The target is the PqqA binding protein of Acinetobacter baylyi: MASKRIIRMSDLLHTTPVFNRGYRFQWEQAQQSYVILYPEGLVRLNESATLILKQIDGKLTVHDIIQNLSAQFPDATGLDQDIVEFLKQAESRQWICLQ

The starting design is an 84-residue minibinder: WEEIPFTKLADFTFSVEGFPIDVNVLRDQYGKIYFMNYVYHEGKVYVVLLAAPYNASPENFREKAEEALPKAVRIARERIKAAQ

The predicted pose of the binder on its target:
């Protein structure tokens, strides 16, 4: 079953992303983009990363985020997989925590 | 996305009206220097990131930060309070 994209998908969908302490998502004028600021650096974000990170308010679950973005991009295929993969990468980079 | 690492050049604390301001002095990959302070208020955080003046150097980082940061920190605190 190498094609199972998330072994614990049902557990993940009920988690709520929260930015970790010390990681600040904000618009940065000098970069002309949204960024994640932290003591050791800055992440310049592209449009797709920005769209997902804008959903993170400490209240919406992963499922809610997928539903919101799917409604905005009804023609996109595999959006749920893309969002989950991004959030896992953001967690591994310690930008966020999945609660 | 693109990760832009900071090199930490210095850190120190100074006080304004009894409030400690913790400063990180950072340089990006392009050589620009910044003063960074995390403003915490009632469980909320805002990052103050100011471009240091072009003549900032290790000999005057504290002086330049003490001139620039207090206003930005007060504004950040006011914005946090107004959002409540």
């Amino acid at each position: 079953m190498a094609s199972k994209r998330i072994i614990r998908m049902s557990d993940l969908l009920h988690t709520t992303p929260v930015f970790n302490r010390g990681y600040r998502f904000q618009w940065e004028q000098a970069q002309q983009s949204y960024v994640i600021l932290y003591p050791e650096g800055l992440v310049r974000l592209n449009e797709s990363a920005t769209l997902i990170l804008k959903q993170i308010d400490g209240k919406l679950t992963v499922h809610d985020i997928i539903q919101n973005l799917s409604a905005q991009f009804p023609d996109a295929t595999g959006l749920d997989q893309d969002i989950v993969e991004f959030l896992k990468q953001a967690e591994s980079r310690q930008w966020i925590c999945l609660q | 996305w693109e990760e832009i690492p900071f090199t930490k050049l210095a850190d120190f604390t100074f006080s304004v009206e009894g409030f400690p301001i913790d400063v990180n002095v950072l340089r990006d990959q392009y050589g620009k220097i910044y003063f960074m302070n995390y403003v915490y208020h009632e469980g909320k955080v805002y990052v103050v990131l100011l471009a240091a003046p072009y003549n900032a150097s290790p000999e005057n980082f504290r002086e330049k930060a003490e001139e620039a940061l207090p206003k930005a920190v007060r504004i950040a605190r006011e914005r946090i309070k107004a959002a409540q």

The site spans the target's strands around Gln26 to Glu28 and Leu37 to Arg44, with nearby loops and a helix bearing Phe86 and Arg93. All structures and outcomes here are computed, not measured.

Is glutamate in place of the binder's Asp11 better, worse or a tie? This residue sits in the second strand, and its contacts are unknown because the starting design has no reliable placement on the target. The prediction is a tie. Lengthening the acidic side chain leaves the placement uncertain, and the start remains the running best.

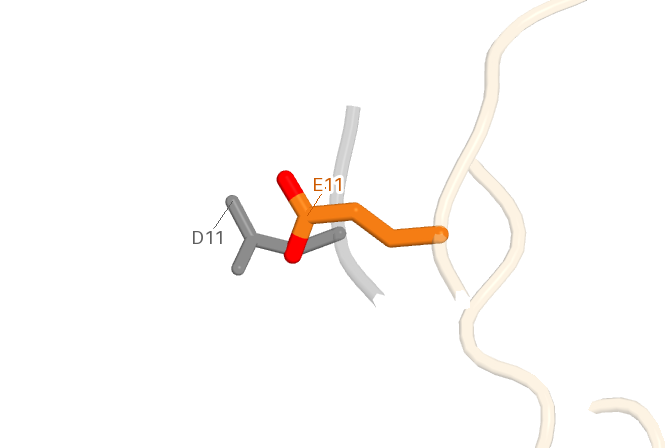
Glutamate (orange) in place of Asp11 (gray), with no target residue near enough to be drawn in blue. Dashes in these pictures mark polar contacts in a single prediction; the text follows the consensus of the predictions, so the two can differ.

How do glutamine in place of Glu3 and lysine in place of Pro5, both in the binder's first strand, affect binding? Predicted binding weakens, and both are dropped. The pair makes the strand more positive, but with no trustworthy complex, the cause stays open.

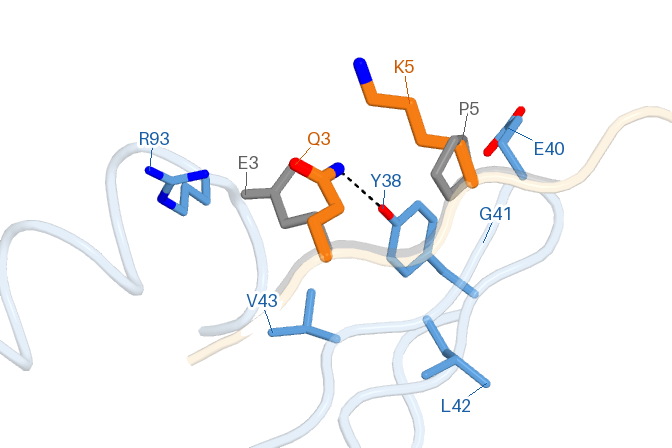
Glutamine and lysine in place of Glu3 and Pro5, with target residues including Tyr38, Glu40, Val43 and Arg93.

Does binding go down with leucine in place of Phe6, in the loop after that strand? No, it is predicted to rise greatly, and this variant becomes the running best. The binder now takes a definite position, with Leu6 making a backbone hydrogen bond to the target's Glu40 and resting against Gly41 and Leu42. The smaller side chain may settle more easily here in this sequence, though there are no earlier contacts to compare.

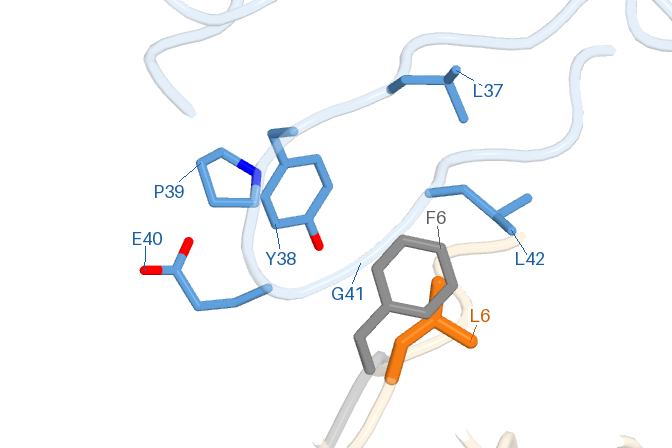
Leucine in place of Phe6, beside the target's Leu37 through Leu42.

Do valine in place of Trp1 and phenylalanine in place of Val47 reduce binding? Trp1, opening the binder's first strand, nestles among the target's Val43, Leu45, Phe86, Gln89 and Trp95. Val47, in a binder loop, lies against the target's Arg24 and hydrogen-bonds through its backbone to Gln26. Yes, predicted binding falls sharply, and neither mutation is kept. The binder no longer docks convincingly. Valine is probably too small for that largely hydrophobic pocket, but the bulkier residue at 47 could also contribute.

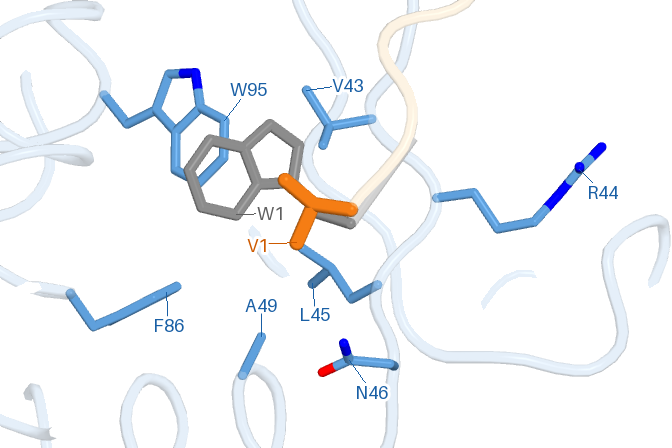
Valine in place of Trp1, with target residues including Val43, Leu45, Phe86 and Trp95.

Should we expect asparagine in place of Leu49 to leave binding intact or change it? This leucine, in the binder's sixth strand, presses against the target's Glu28 and Leu37, and its backbone hydrogen-bonds to Glu28. The predicted change is for the worse, so leucine stays. Asn49 only grazes the target's Glu28, Ala30 and Leu42. The binder's Val47 also loses its bond to Gln26, and its Arg79 lets go of Trp27 and Glu28. A polar amide likely covers Leu37 poorly, loosening the surrounding patch.

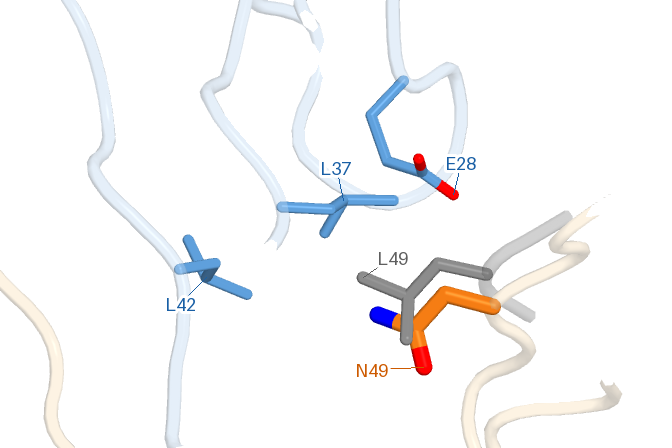
Asparagine in place of Leu49, with the target's Glu28, Leu37 and Leu42.

Say we put proline in place of Val48, a binder loop residue that just brushes the target's Glu28: gain, loss or no real change? A predicted gain, and Pro48 joins the running best. Its own contact is just as faint, but the binder's Met36 and Val47 now both reach the target's Leu37. Proline restricts the backbone, so it may hold the loop in a shape that presents other residues better.

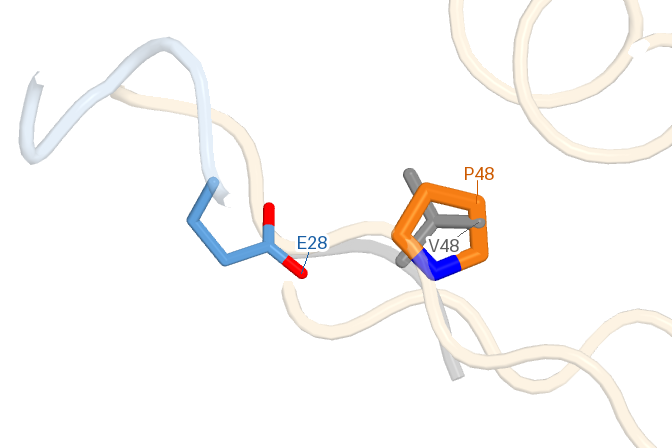
Proline in place of Val48, near the target's Glu28.

Is tyrosine in place of Arg79 better, worse or a tie? From the binder's helix, the arginine forms a salt bridge with the target's Glu28 and a hydrogen bond to the backbone of Trp27. The variant is predicted to be worse and is set aside. Tyr79 hydrogen-bonds to both partners and leans on Trp27, while packing elsewhere shows both gains and losses. A neutral side chain cannot pair with Glu28's charge, which plausibly accounts for the decline.

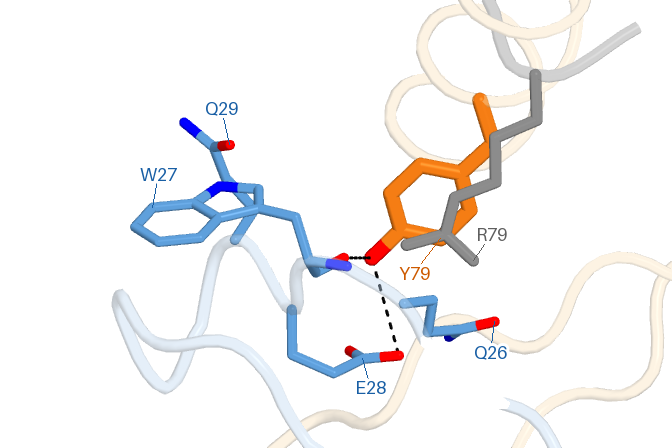
Tyrosine in place of Arg79, with the target's Gln26 through Gln29.

What does tryptophan in place of Glu3 do to binding strength? In the running best, this first-strand glutamate lies against the target's Val43 and forms a salt bridge with Arg93. Computed binding drops steeply, so Glu3 stays. Trp3 instead touches and hydrogen-bonds to the target's Tyr38. The binder's Glu2 gains packing against Arg44, but its Trp1 trades the target's Phe86 and Gln89 for Arg93. The likely cost is twofold: a lost charge pair and a disturbed neighbor in the pocket.

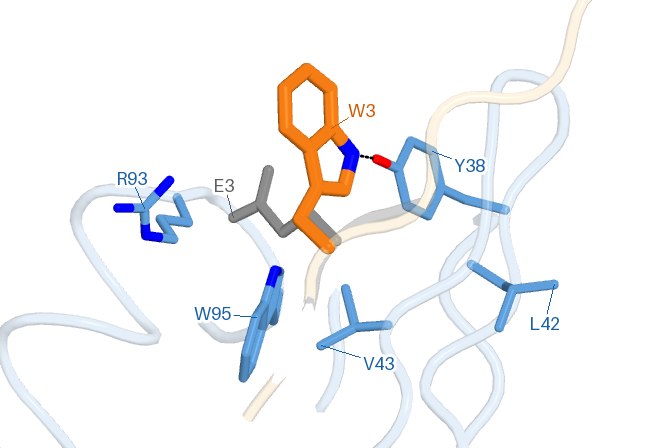
Tryptophan in place of Glu3, with target residues including Tyr38, Val43 and Arg93.

Does alanine in place of Lys32 reduce binding? This lysine, in the binder's fourth strand, only skims the target's Ala30 and Gln31. Yes, modelled binding is reduced, and lysine is retained. Ala32 makes no lasting contact, the binder's Leu49 slips off the target's Leu37, and Trp1 picks up the target's Arg93. The effect may be indirect, since the lysine's own contacts hardly explain it.

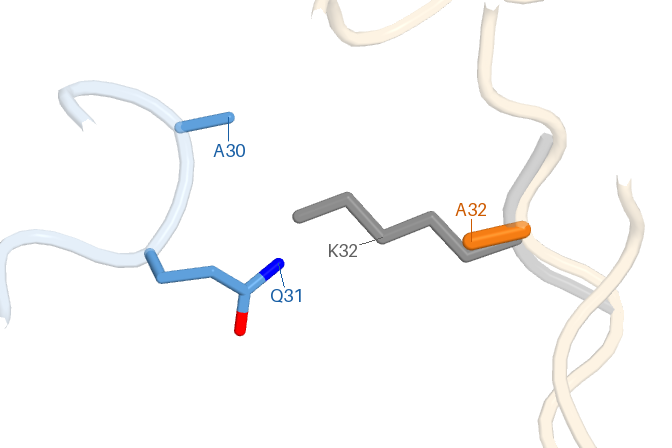
Alanine in place of Lys32, near the target's Ala30 and Gln31.

Is binding weakened by methionine in place of Trp1, the binder residue seated by the target's Phe86 and Trp95? Yes, the predicted loss is large, and the mutation is discarded. The complex becomes uncertain again. Because this mutation comes alone, it suggests that hydrophobicity is not enough: a slim, flexible chain seems a poor substitute for tryptophan's broad rings.

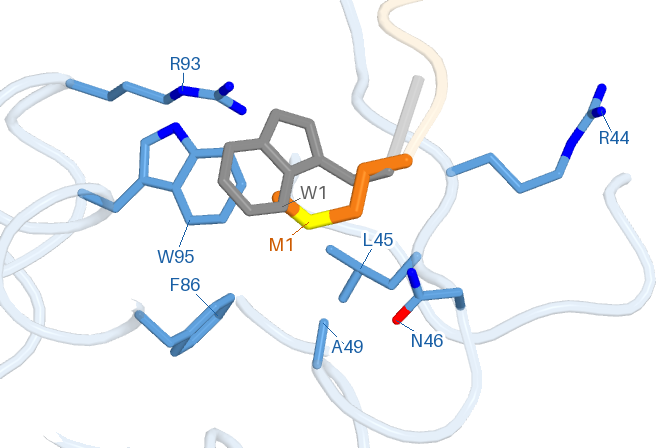
Methionine in place of Trp1, with target residues including Leu45, Phe86, Arg93 and Trp95.

Should we expect lysine in place of Leu26 and glutamate in place of Lys71 to change binding? The old residues, in the binder's third strand and its helix respectively, have no consistent contact with the target. Predicted binding changes slightly for the better, and both are carried forward. Lys26 hydrogen-bonds to the backbone of the target's Pro39, while Glu71 stays out of contact. That bond may supply the small benefit, but neither mutation is tested alone.

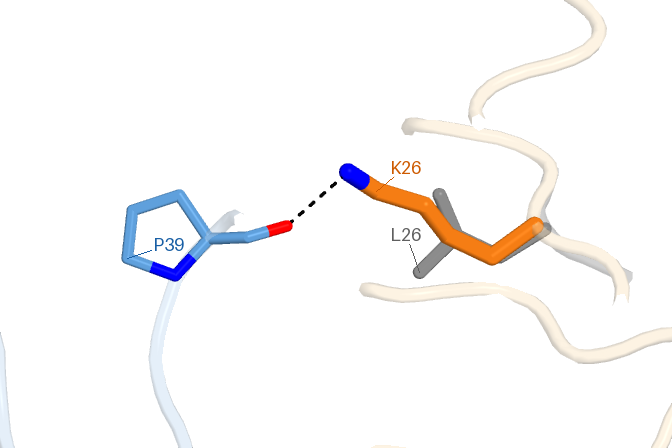
Lysine in place of Leu26, with the target's Pro39.

Say we put isoleucine in place of Trp1 and tryptophan in place of Leu49: gain, loss or no real change? The binder's Trp1 still occupies its pocket, and Leu49 covers the target's Glu28 and Leu37. A heavy loss is predicted, so the running best stands. No dependable binding position remains. Removing Trp1 could be enough, judging by methionine, so this says little about tryptophan at 49.

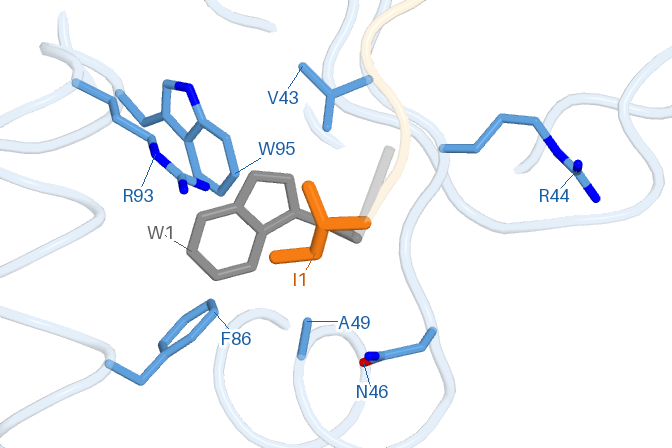
Isoleucine in place of Trp1, with target residues including Val43, Phe86 and Trp95.

Is phenylalanine in place of Leu6, together with glutamate in place of Tyr54, better, worse or a tie? The binder's Leu6 meets the target's Glu40 to Leu42, while Tyr54, in another binder loop, has no stable contact. It is a predicted tie, and neither mutation is adopted. Phe6 keeps the backbone bond and adds packing against the target's Leu37 and Glu40. Elsewhere, the binder's Val45 gains contact, while its Ile4 loses packing and its Tyr34 loses a hydrogen bond. Phenylalanine can evidently fit, so leucine's earlier advantage may depend on the rest of the sequence, including Glu54.

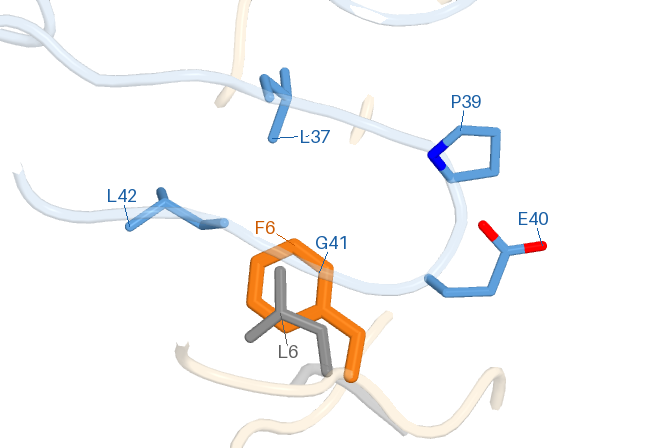
Phenylalanine in place of Leu6, with the target's Leu37 and Pro39 through Leu42.

How does tryptophan in place of Ile4 affect binding strength? This first-strand binder residue pairs its backbone with the target's Leu42 and lies against Leu42 and Arg44. Predicted binding decreases greatly, and Ile4 stays. Trp4 preserves those contacts, and some new ones appear elsewhere, but the binder's Glu3 and Leu49 lose their packing against the target's Val43 and Leu37, respectively. The larger side chain may shift the binder, though the contacts do not fully explain so large a drop.

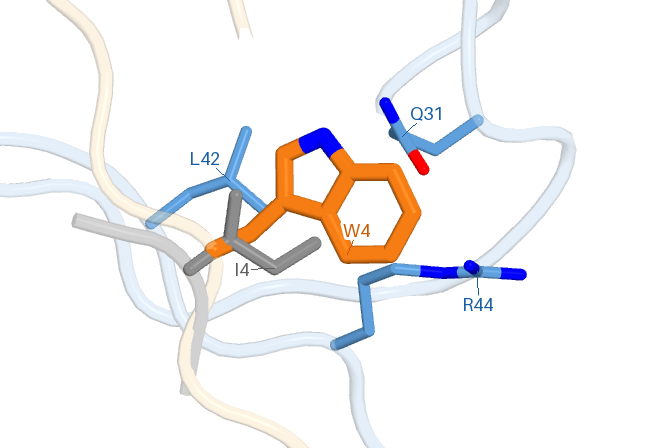
Tryptophan in place of Ile4, with the target's Gln31, Leu42 and Arg44.

The best design overall carries Leu6, Lys26, Pro48 and Glu71, and is predicted to bind far better than the start: WEEIPLTKLADFTFSVEGFPIDVNVKRDQYGKIYFMNYVYHEGKVYVPLLAAPYNASPENFREKAEEALPEAVRIARERIKAAQ

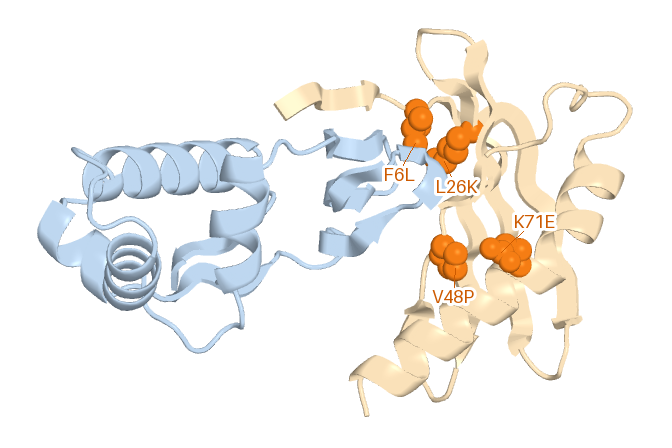
The final complex, with the target pale blue, the binder pale orange and side chains that differ from the start as orange spheres.

Against this target, the predictions favor a binder whose opening residues pair backbone to backbone with the target's Glu40, Leu42 and Arg44. That stretch does best with tryptophan at position 1 for the pocket by Phe86 and Trp95, glutamate at 3 for Arg93, and a modest hydrophobic side chain such as isoleucine at 4. Leucine is the safer choice at 6, though phenylalanine can serve in some sequences.

Across the rest of the interface, they favor leucine at binder position 49 over the target's Leu37, proline at 48 beside it, and arginine at 79 opposite the target's Glu28. Lysine is preferred to alanine at 32, and may help a little at 26. The changes to avoid are shrinking Trp1, giving up the salt bridges of Glu3 or Arg79, putting a small polar residue at 49, and crowding tryptophan into position 3 or 4.